The target is a ricin B lectin domain-containing protein from the grasses (Poaceae).

Target sequence: MCYYFFSDHVLDGFEYTHMMQHWIKDMKYSTRVKDEEGYPAMALVNKASGEALKHSLGQSHPVRLTRYNPDTLDESVLWTESRDVGAGYRCIRMVNNIYLNFDALHGDKDHGGVRDGTTLILWEWTEGDNQRWKIVAW

Starting nanobody, numbered sequentially along the chain: QVQLVESGGGLVQAGGSLRLSCVVSGSISKRYLMGWYRQAPGKQRELVAAIGGGGYKEYVDSVKGRFTISKDNAKKTVYLQMNSLKPEDTADYFCNLRDYGGGLREVWGQGTQVTVSS

Predicted starting complex, target first:
């Protein structure tokens, strides 16, 4: 089943415009790997490239794609969804550090076009709409 | 215009403690990182500890368990409590601000020297 991301804050035009692309939610390790709150791990794999979203260097640093080998357990490509943080939205956190989550960074760049999209970074939870996500079935 | 003023450096014996302070003047957003960096002679400047506007903290491995970063929002001050100091902690210590409120704005302090004698 293919998925796409939907942010409460940003509907289009952010750097991860490939968020409108199709993603595979790989749950292969979900029973063996859980975060410290007990939520199951997932890899988020771009269907077109086969690459997975990789943990960044930390707070403020962009989340990027990396080569994905589904036969090898690599926690650096594993994420969890938080509890519901309102209206069915959740935070997407590093499996091994749930205090850093997906954050749609925006600045002076145009947010209305695919080519000028918003950068996806990791940031501490601020309750902002730019940190609230739905992973929606295609 | 934002300025950072460090204080609290000095000479201390190995095993001793110091508390560095960084006072922020001017207006900053809620979306920021502040941190302490250090630079020993002939070495690159390295991150020591960072704190976010919401209180999230990071440390370089070599100082974990010995140094504590904290902040006082009312005083607009970030602290670095440095315990169990070692000669290899000797460096200039610099306060840094990265404010992401309207676009990245980065500000450095002038630095404060820490010297740890054996």
């Amino acid at each position: 089943m293919c998925y796409y991301f939907f942010s409460d804050h940003v509907l289009d035009g952010f750097e991860y415009t490939h968020m409108m692309q199709h993603w595979i939610k790989d749950m292969k390790y979900s029973t063996r790997v859980k975060d410290e709150e007990g939520y199951p791990a997932m890899a988020l794999v771009n269907k077109a490239s086969g690459e997975a979203l990789k943990h960044s260097l930390g707070q403020s640093h962009p989340v990027r794609l990396t080569r994905y080998n589904p036969d090898t357990l690599d926690e650096s490509v594993l994420w969890t969804e938080s509890r519901d943080v309102g209206a069915g939205y959740r935070c997407i956190r590093m499996v091994n550090n749930i205090y850093l989550n997906f954050d749609a960074l925006h600045g002076d760049k145009d947010h209305g076009g695919v080519r000028d999209g918003t950068t996806l970074i990791l940031w501490e939870w601020t309750e902002g709409d730019n940190q609230r996500w739905k992973i929606v079935a295609w | 215009q934002v300025q950072l003023v460090e204080s609290g450096g000095g000479l201390v014996q190995a095993g001793g403690s110091l508390r560095l302070s960084c006072v922020v003047s001017g207006s900053i957003s809620k979306r920021y990182l502040m941190g302490w960096y250090r630079q020993a002679p002939g070495k690159q400047r390295e991150l020591v500890a960072a704190i976010g506007g919401g209180g999230y903290k990071e440390y370089v491995d070599s100082v974990k368990g010995r140094f504590t970063i904290s902040k006082d929002n009312a005083k607009k001050t970030v602290y670095l409590q440095m315990n169990s100091l070692k000669p290899e902690d000797t460096a200039d210590y610099f306060c840094n601000l990265r404010d992401y409120g309207g676009g990245l704005r980065e500000v450095w302090g002038q630095g404060t020297q820490v010297t740890v004698s054996s």

Every structure and outcome here comes from a computational prediction, with nothing measured in an assay.

## R31Y+G53R

What happens when R31Y+G53R puts tyrosine in the binder's CDR1 and arginine in its CDR2? The mutant ranks far lower than the starting design, which remains the current lead. Originally, R31 forms a salt bridge with target D103 and rests against W123, while G53 makes a backbone hydrogen bond to target E124. The mutant cannot be placed reliably, and neither change can be blamed alone.

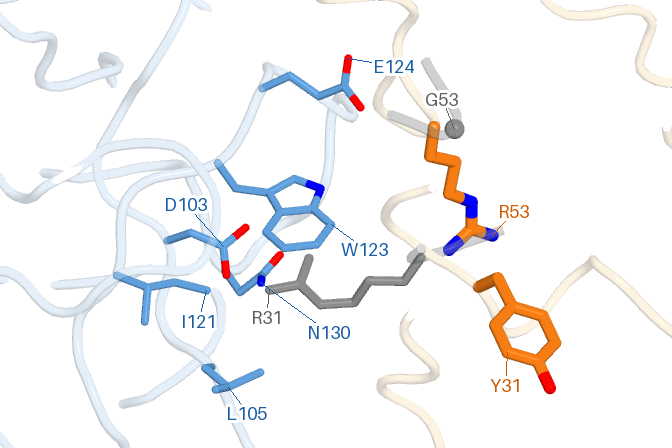
R31Y+G53R overlaid on the earlier pose, with old side chains gray, new ones orange and target residues, including D103, W123 and E124, blue. Only one of the repeated predictions is pictured each time, with dashes for its possible hydrogen bonds; the discussion ignores those that don't recur across predictions.

## G55F

How does phenylalanine fare in CDR2 as G55F? Predicted binding is much weaker. G55 has a backbone hydrogen bond to target E124, whereas the mutant's placement is uncertain. The ring may crowd this close approach.

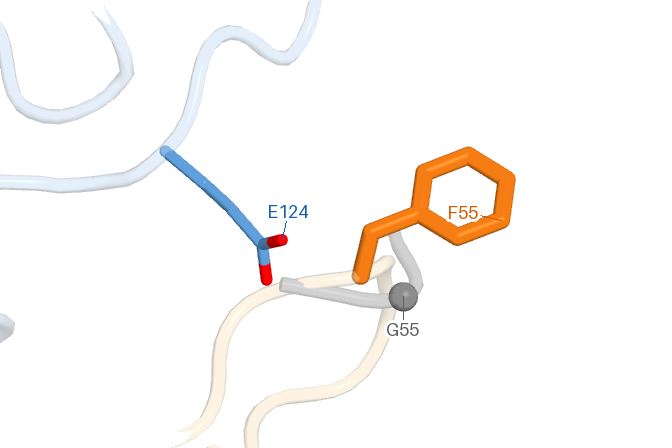
G55F beside target E124.

## L33N+G102Y

What does L33N+G102Y do in CDR1 and CDR3? It ranks about level with the current lead and is not kept. N33 hydrogen bonds to target Q59, where leucine only packed. G102 grazes target D108, but Y102 finds no lasting partner. Elsewhere, binder Y56 and Y100 gain contacts while G53 loses its bond to target E124, perhaps evening things out.

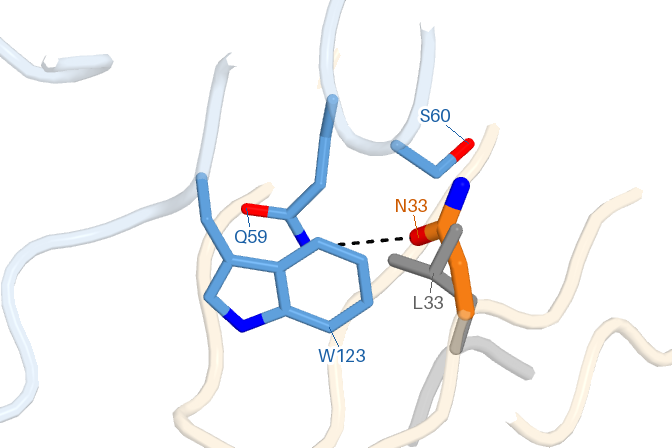
L33N near target Q59, S60 and W123.

## G52R

What follows from G52R, a long, positive side chain in CDR2? It is strongly disfavored by the calculation. G52 only brushes target Q59 and E124. Arginine could in principle pair with that glutamate, but no dependable complex emerges, suggesting too little room.

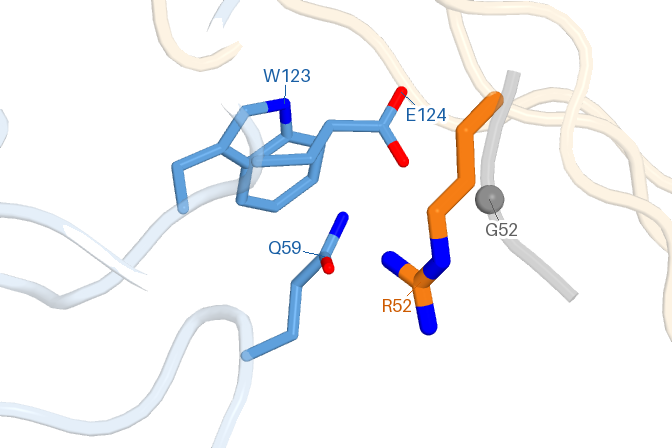
G52R with target Q59, W123 and E124.

## L33N+L104I

How does L33N+L104I, pairing the CDR1 asparagine with a CDR3 isoleucine, compare? It is a better predicted binder and becomes the current lead. Leucine's packing against target Q59 gives way to light contact of N33 with Q59 and W123, and binder Y56 now leans on Q59. Neither side chain at binder position 104 steadily meets the target. The contacts do not reveal which change earns the gain.

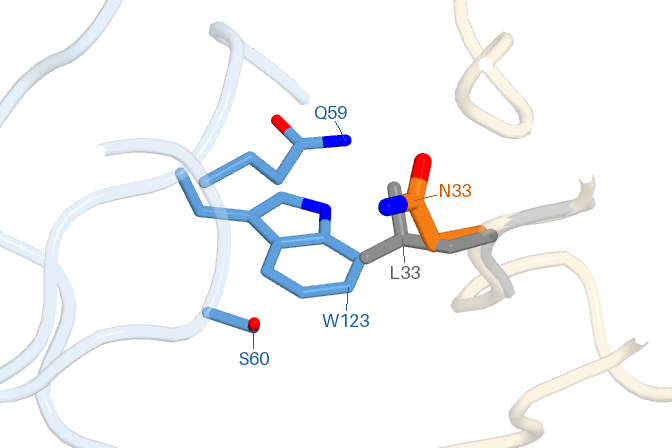
L33N alongside target Q59, S60 and W123.

## R31I

What if R31I makes this CDR1 position hydrophobic? The mutant ranks far worse, with no trustworthy pose. Arginine pairs with target D103 and lies against W123, and isoleucine may lack the reach and polarity this spot calls for.

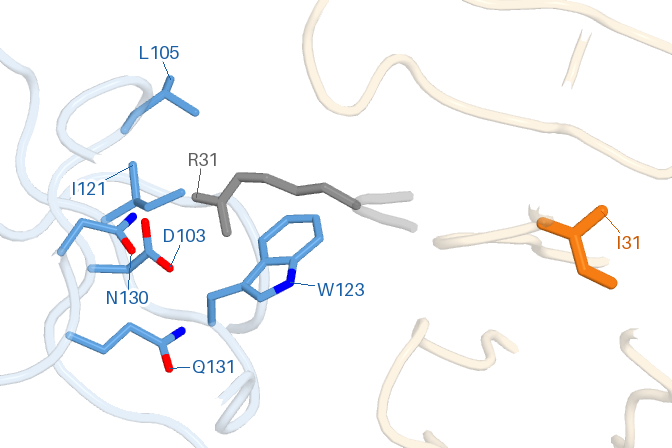
R31I overlaid on the earlier pose, near target D103, W123 and N130.

## N33T

How does one small polar residue compare with another in N33T? Threonine ranks lower. Both CDR1 side chains skim target Q59 and W123, so the contacts leave the difference unexplained.

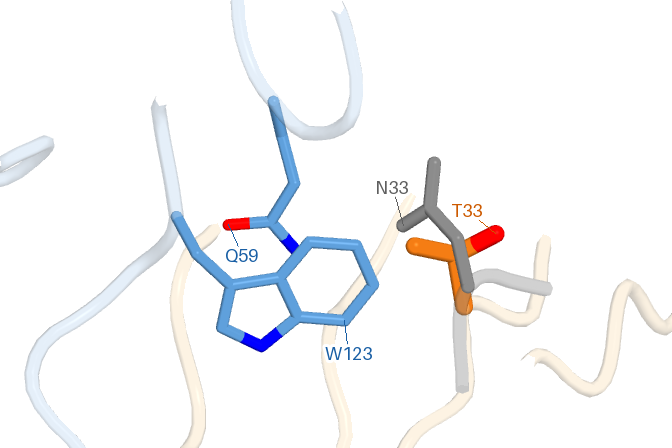
N33T beside target Q59 and W123.

## G53N

What comes of adding an amide to CDR2 with G53N? Predicted binding is far weaker, and the pose becomes uncertain. The backbone bond from G53 to target E124 may rely on a loop shape that glycine adopts more easily.

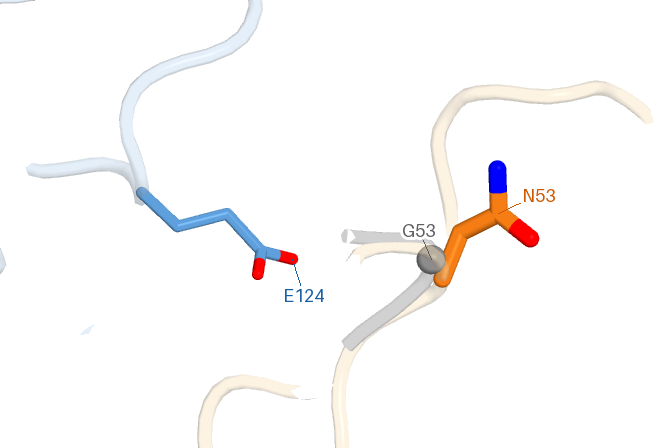
G53N next to target E124.

## G54D

And aspartate one position along, as G54D? The calculation disfavors it heavily and settles on no reliable arrangement. G54 also bonds to target E124 through the backbone. Aspartate could both repel that glutamate and restrict the loop.

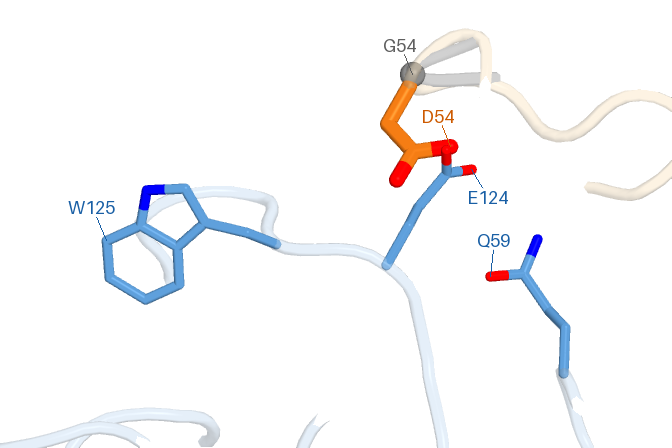
G54D overlaid on the earlier pose, with target Q59, E124 and W125.

## G52N+Y100L

Where does G52N+Y100L, spanning CDR2 and CDR3, rank? Far below the current lead. Beforehand, G52 lightly touches target Q59 and E124, while Y100 hydrogen bonds to target S60 and packs against S60 and W123. Leucine lacks the hydroxyl and ring, and asparagine may crowd CDR2, but either change could underlie the mutant's uncertain placement.

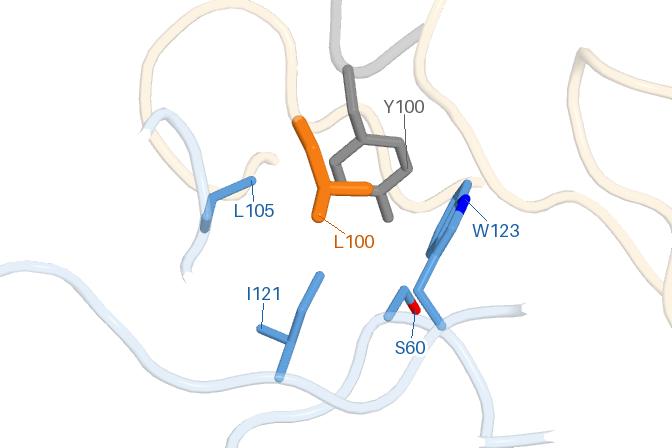
Y100L among target S60, L105, I121 and W123.

## G102Y

What does G102Y do by itself? Predicted binding is essentially unchanged, and glycine stays. In the current lead, G102 grazes target H106, while tyrosine holds no steady contact. This CDR3 position seems to tolerate bulk without using it.

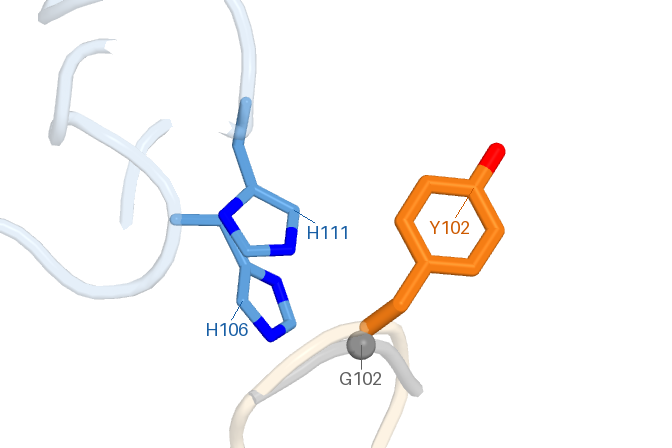
G102Y near target H106 and H111.

## N33H

How does histidine fare in CDR1 as N33H? The mutant is a poorer predicted binder. Asparagine sits lightly against target Q59 and W123, but histidine yields no convincing pose. Its ring may fit awkwardly, although size alone would not explain the threonine result.

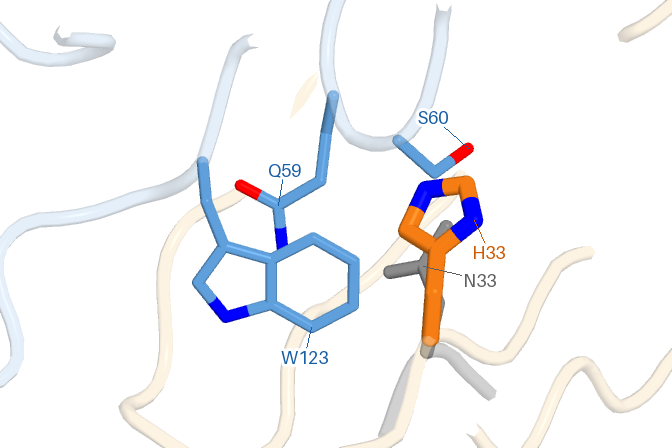
N33H with target Q59, S60 and W123.

## G55L

What about G55L, with a branched hydrocarbon side chain in CDR2? It ranks much worse and cannot be confidently positioned. Leucine and phenylalanine fare alike here, suggesting that bulk disturbs the loop where its backbone bonds to target E124.

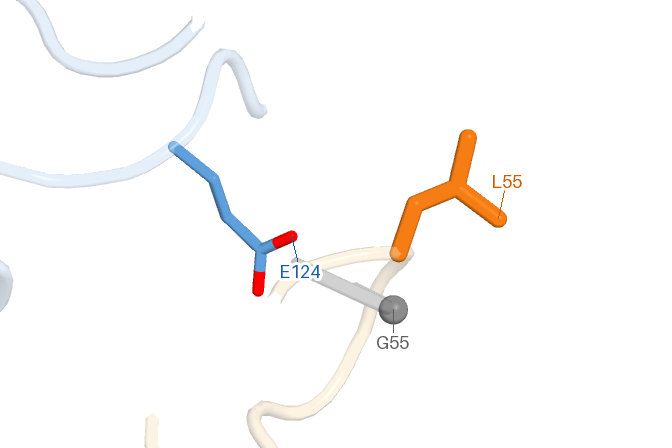
G55L beside target E124.

## Y56N

What happens when Y56N trades a CDR2 ring for an amide? The mutant is a far poorer predicted binder. Y56 packs against target Q59, Y99, L100 and E124, hydrogen bonds to N97 and makes a backbone bond to E124. Asparagine, which gives no dependable pose, is probably too short to span this patch.

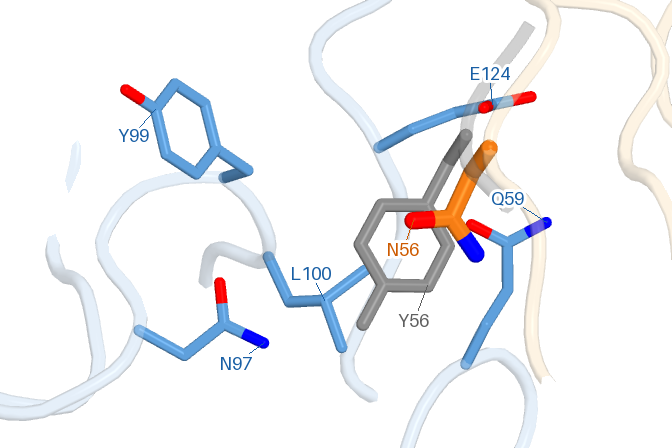
Y56N among target Q59, N97, Y99, L100 and E124.

## R31L

How does leucine compare with the CDR1 arginine in R31L? It is sharply disfavored by the calculation, leaving the pose unresolved. Arginine engages target D103 and W123, and this result, like isoleucine's, suggests that a hydrophobic side chain is not enough.

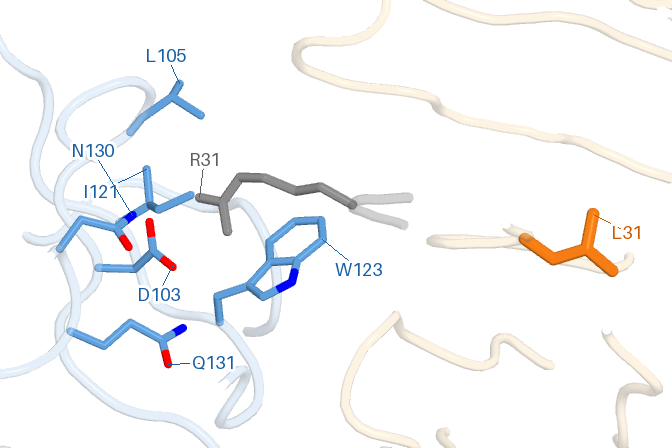
R31L overlaid on the earlier pose, near target D103, W123 and N130.

## D99I

What does removing a negative charge from CDR3 with D99I do? The mutant ranks higher and becomes the current lead. Neither side chain steadily contacts the target, but others shift. Binder R98 gains a hydrogen bond and packing with target S60 as Y100 loses both. Binder N33 settles against target Q59, and G53 loses its backbone bond to target E124. Isoleucine may act indirectly by reshaping CDR3.

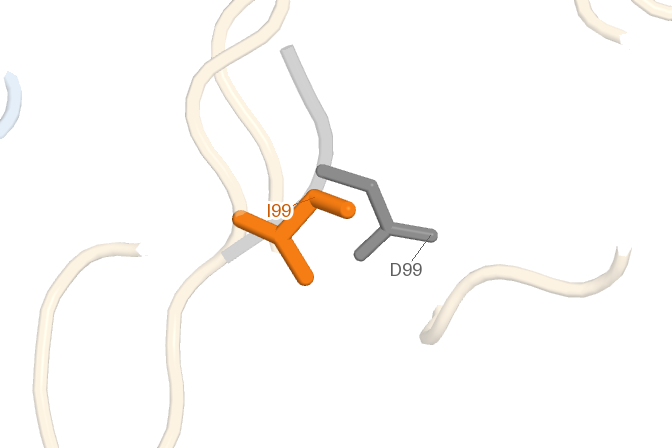
D99I, with no target residue close enough to draw.

## G101D

And what if G101D adds a negative charge nearby in CDR3? Predicted binding is stronger, and the change is kept. G101 brushes target L105, H106, D108 and H111, whereas aspartate has no persistent target partner. Binder G53 regains its bond to target E124, while R31 loses its salt bridge to target D103. A loop adjustment is plausible, but the contacts do not clearly explain the gain.

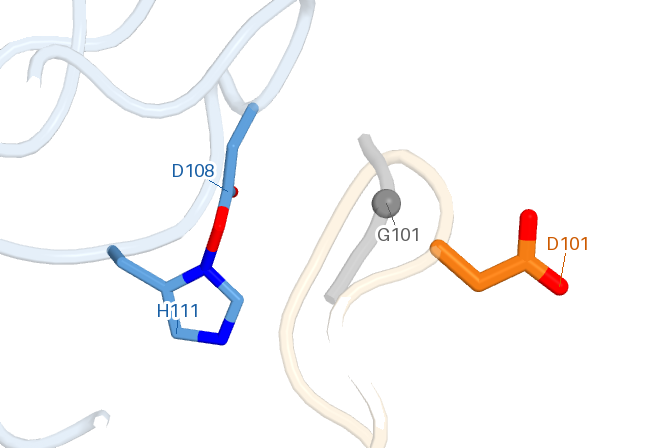
G101D near target D108 and H111.

## What the target asks of a binder

The best design carries L33N+D99I+G101D+L104I and ranks far higher than the start, with moderate confidence in its predicted interface.

Its sequence: QVQLVESGGGLVQAGGSLRLSCVVSGSISKRYNMGWYRQAPGKQRELVAAIGGGGYKEYVDSVKGRFTISKDNAKKTVYLQMNSLKPEDTADYFCNLRIYDGGIREVWGQGTQVTVSS

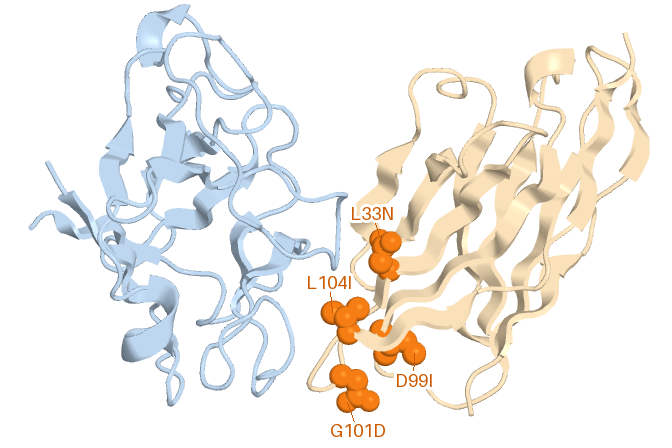
The whole final complex, with the target pale blue, the binder pale orange and side chains that differ from the start as orange spheres.

The predictions favor glycines at binder positions 52 to 55, with G53, G54 and G55 making backbone bonds to target E124. They also favor tyrosine at 56, which covers target Y99 and L100 and hydrogen bonds to N97.

In CDR1, they prefer asparagine at 33, now hydrogen bonded to target Q59, over threonine or histidine. They prefer arginine at 31 too, although it ends up against target T126, so its original salt bridge is probably not the whole reason.

In the modelled CDR3, R98 engages target S60 and H61, and I104 rests against target S60 and L105. Y100 hydrogen bonds to target D103 and N130 and packs against a patch including L105, I121 and W123, which appears to suit a ring with a polar tip. None of these three is tested alone. I99 and D101 are each favored without steady target contact, so loop shape may matter as well.

The predictions argue against adding side chains to the CDR2 glycines, shrinking Y56, or replacing R31 with a branched hydrophobic residue.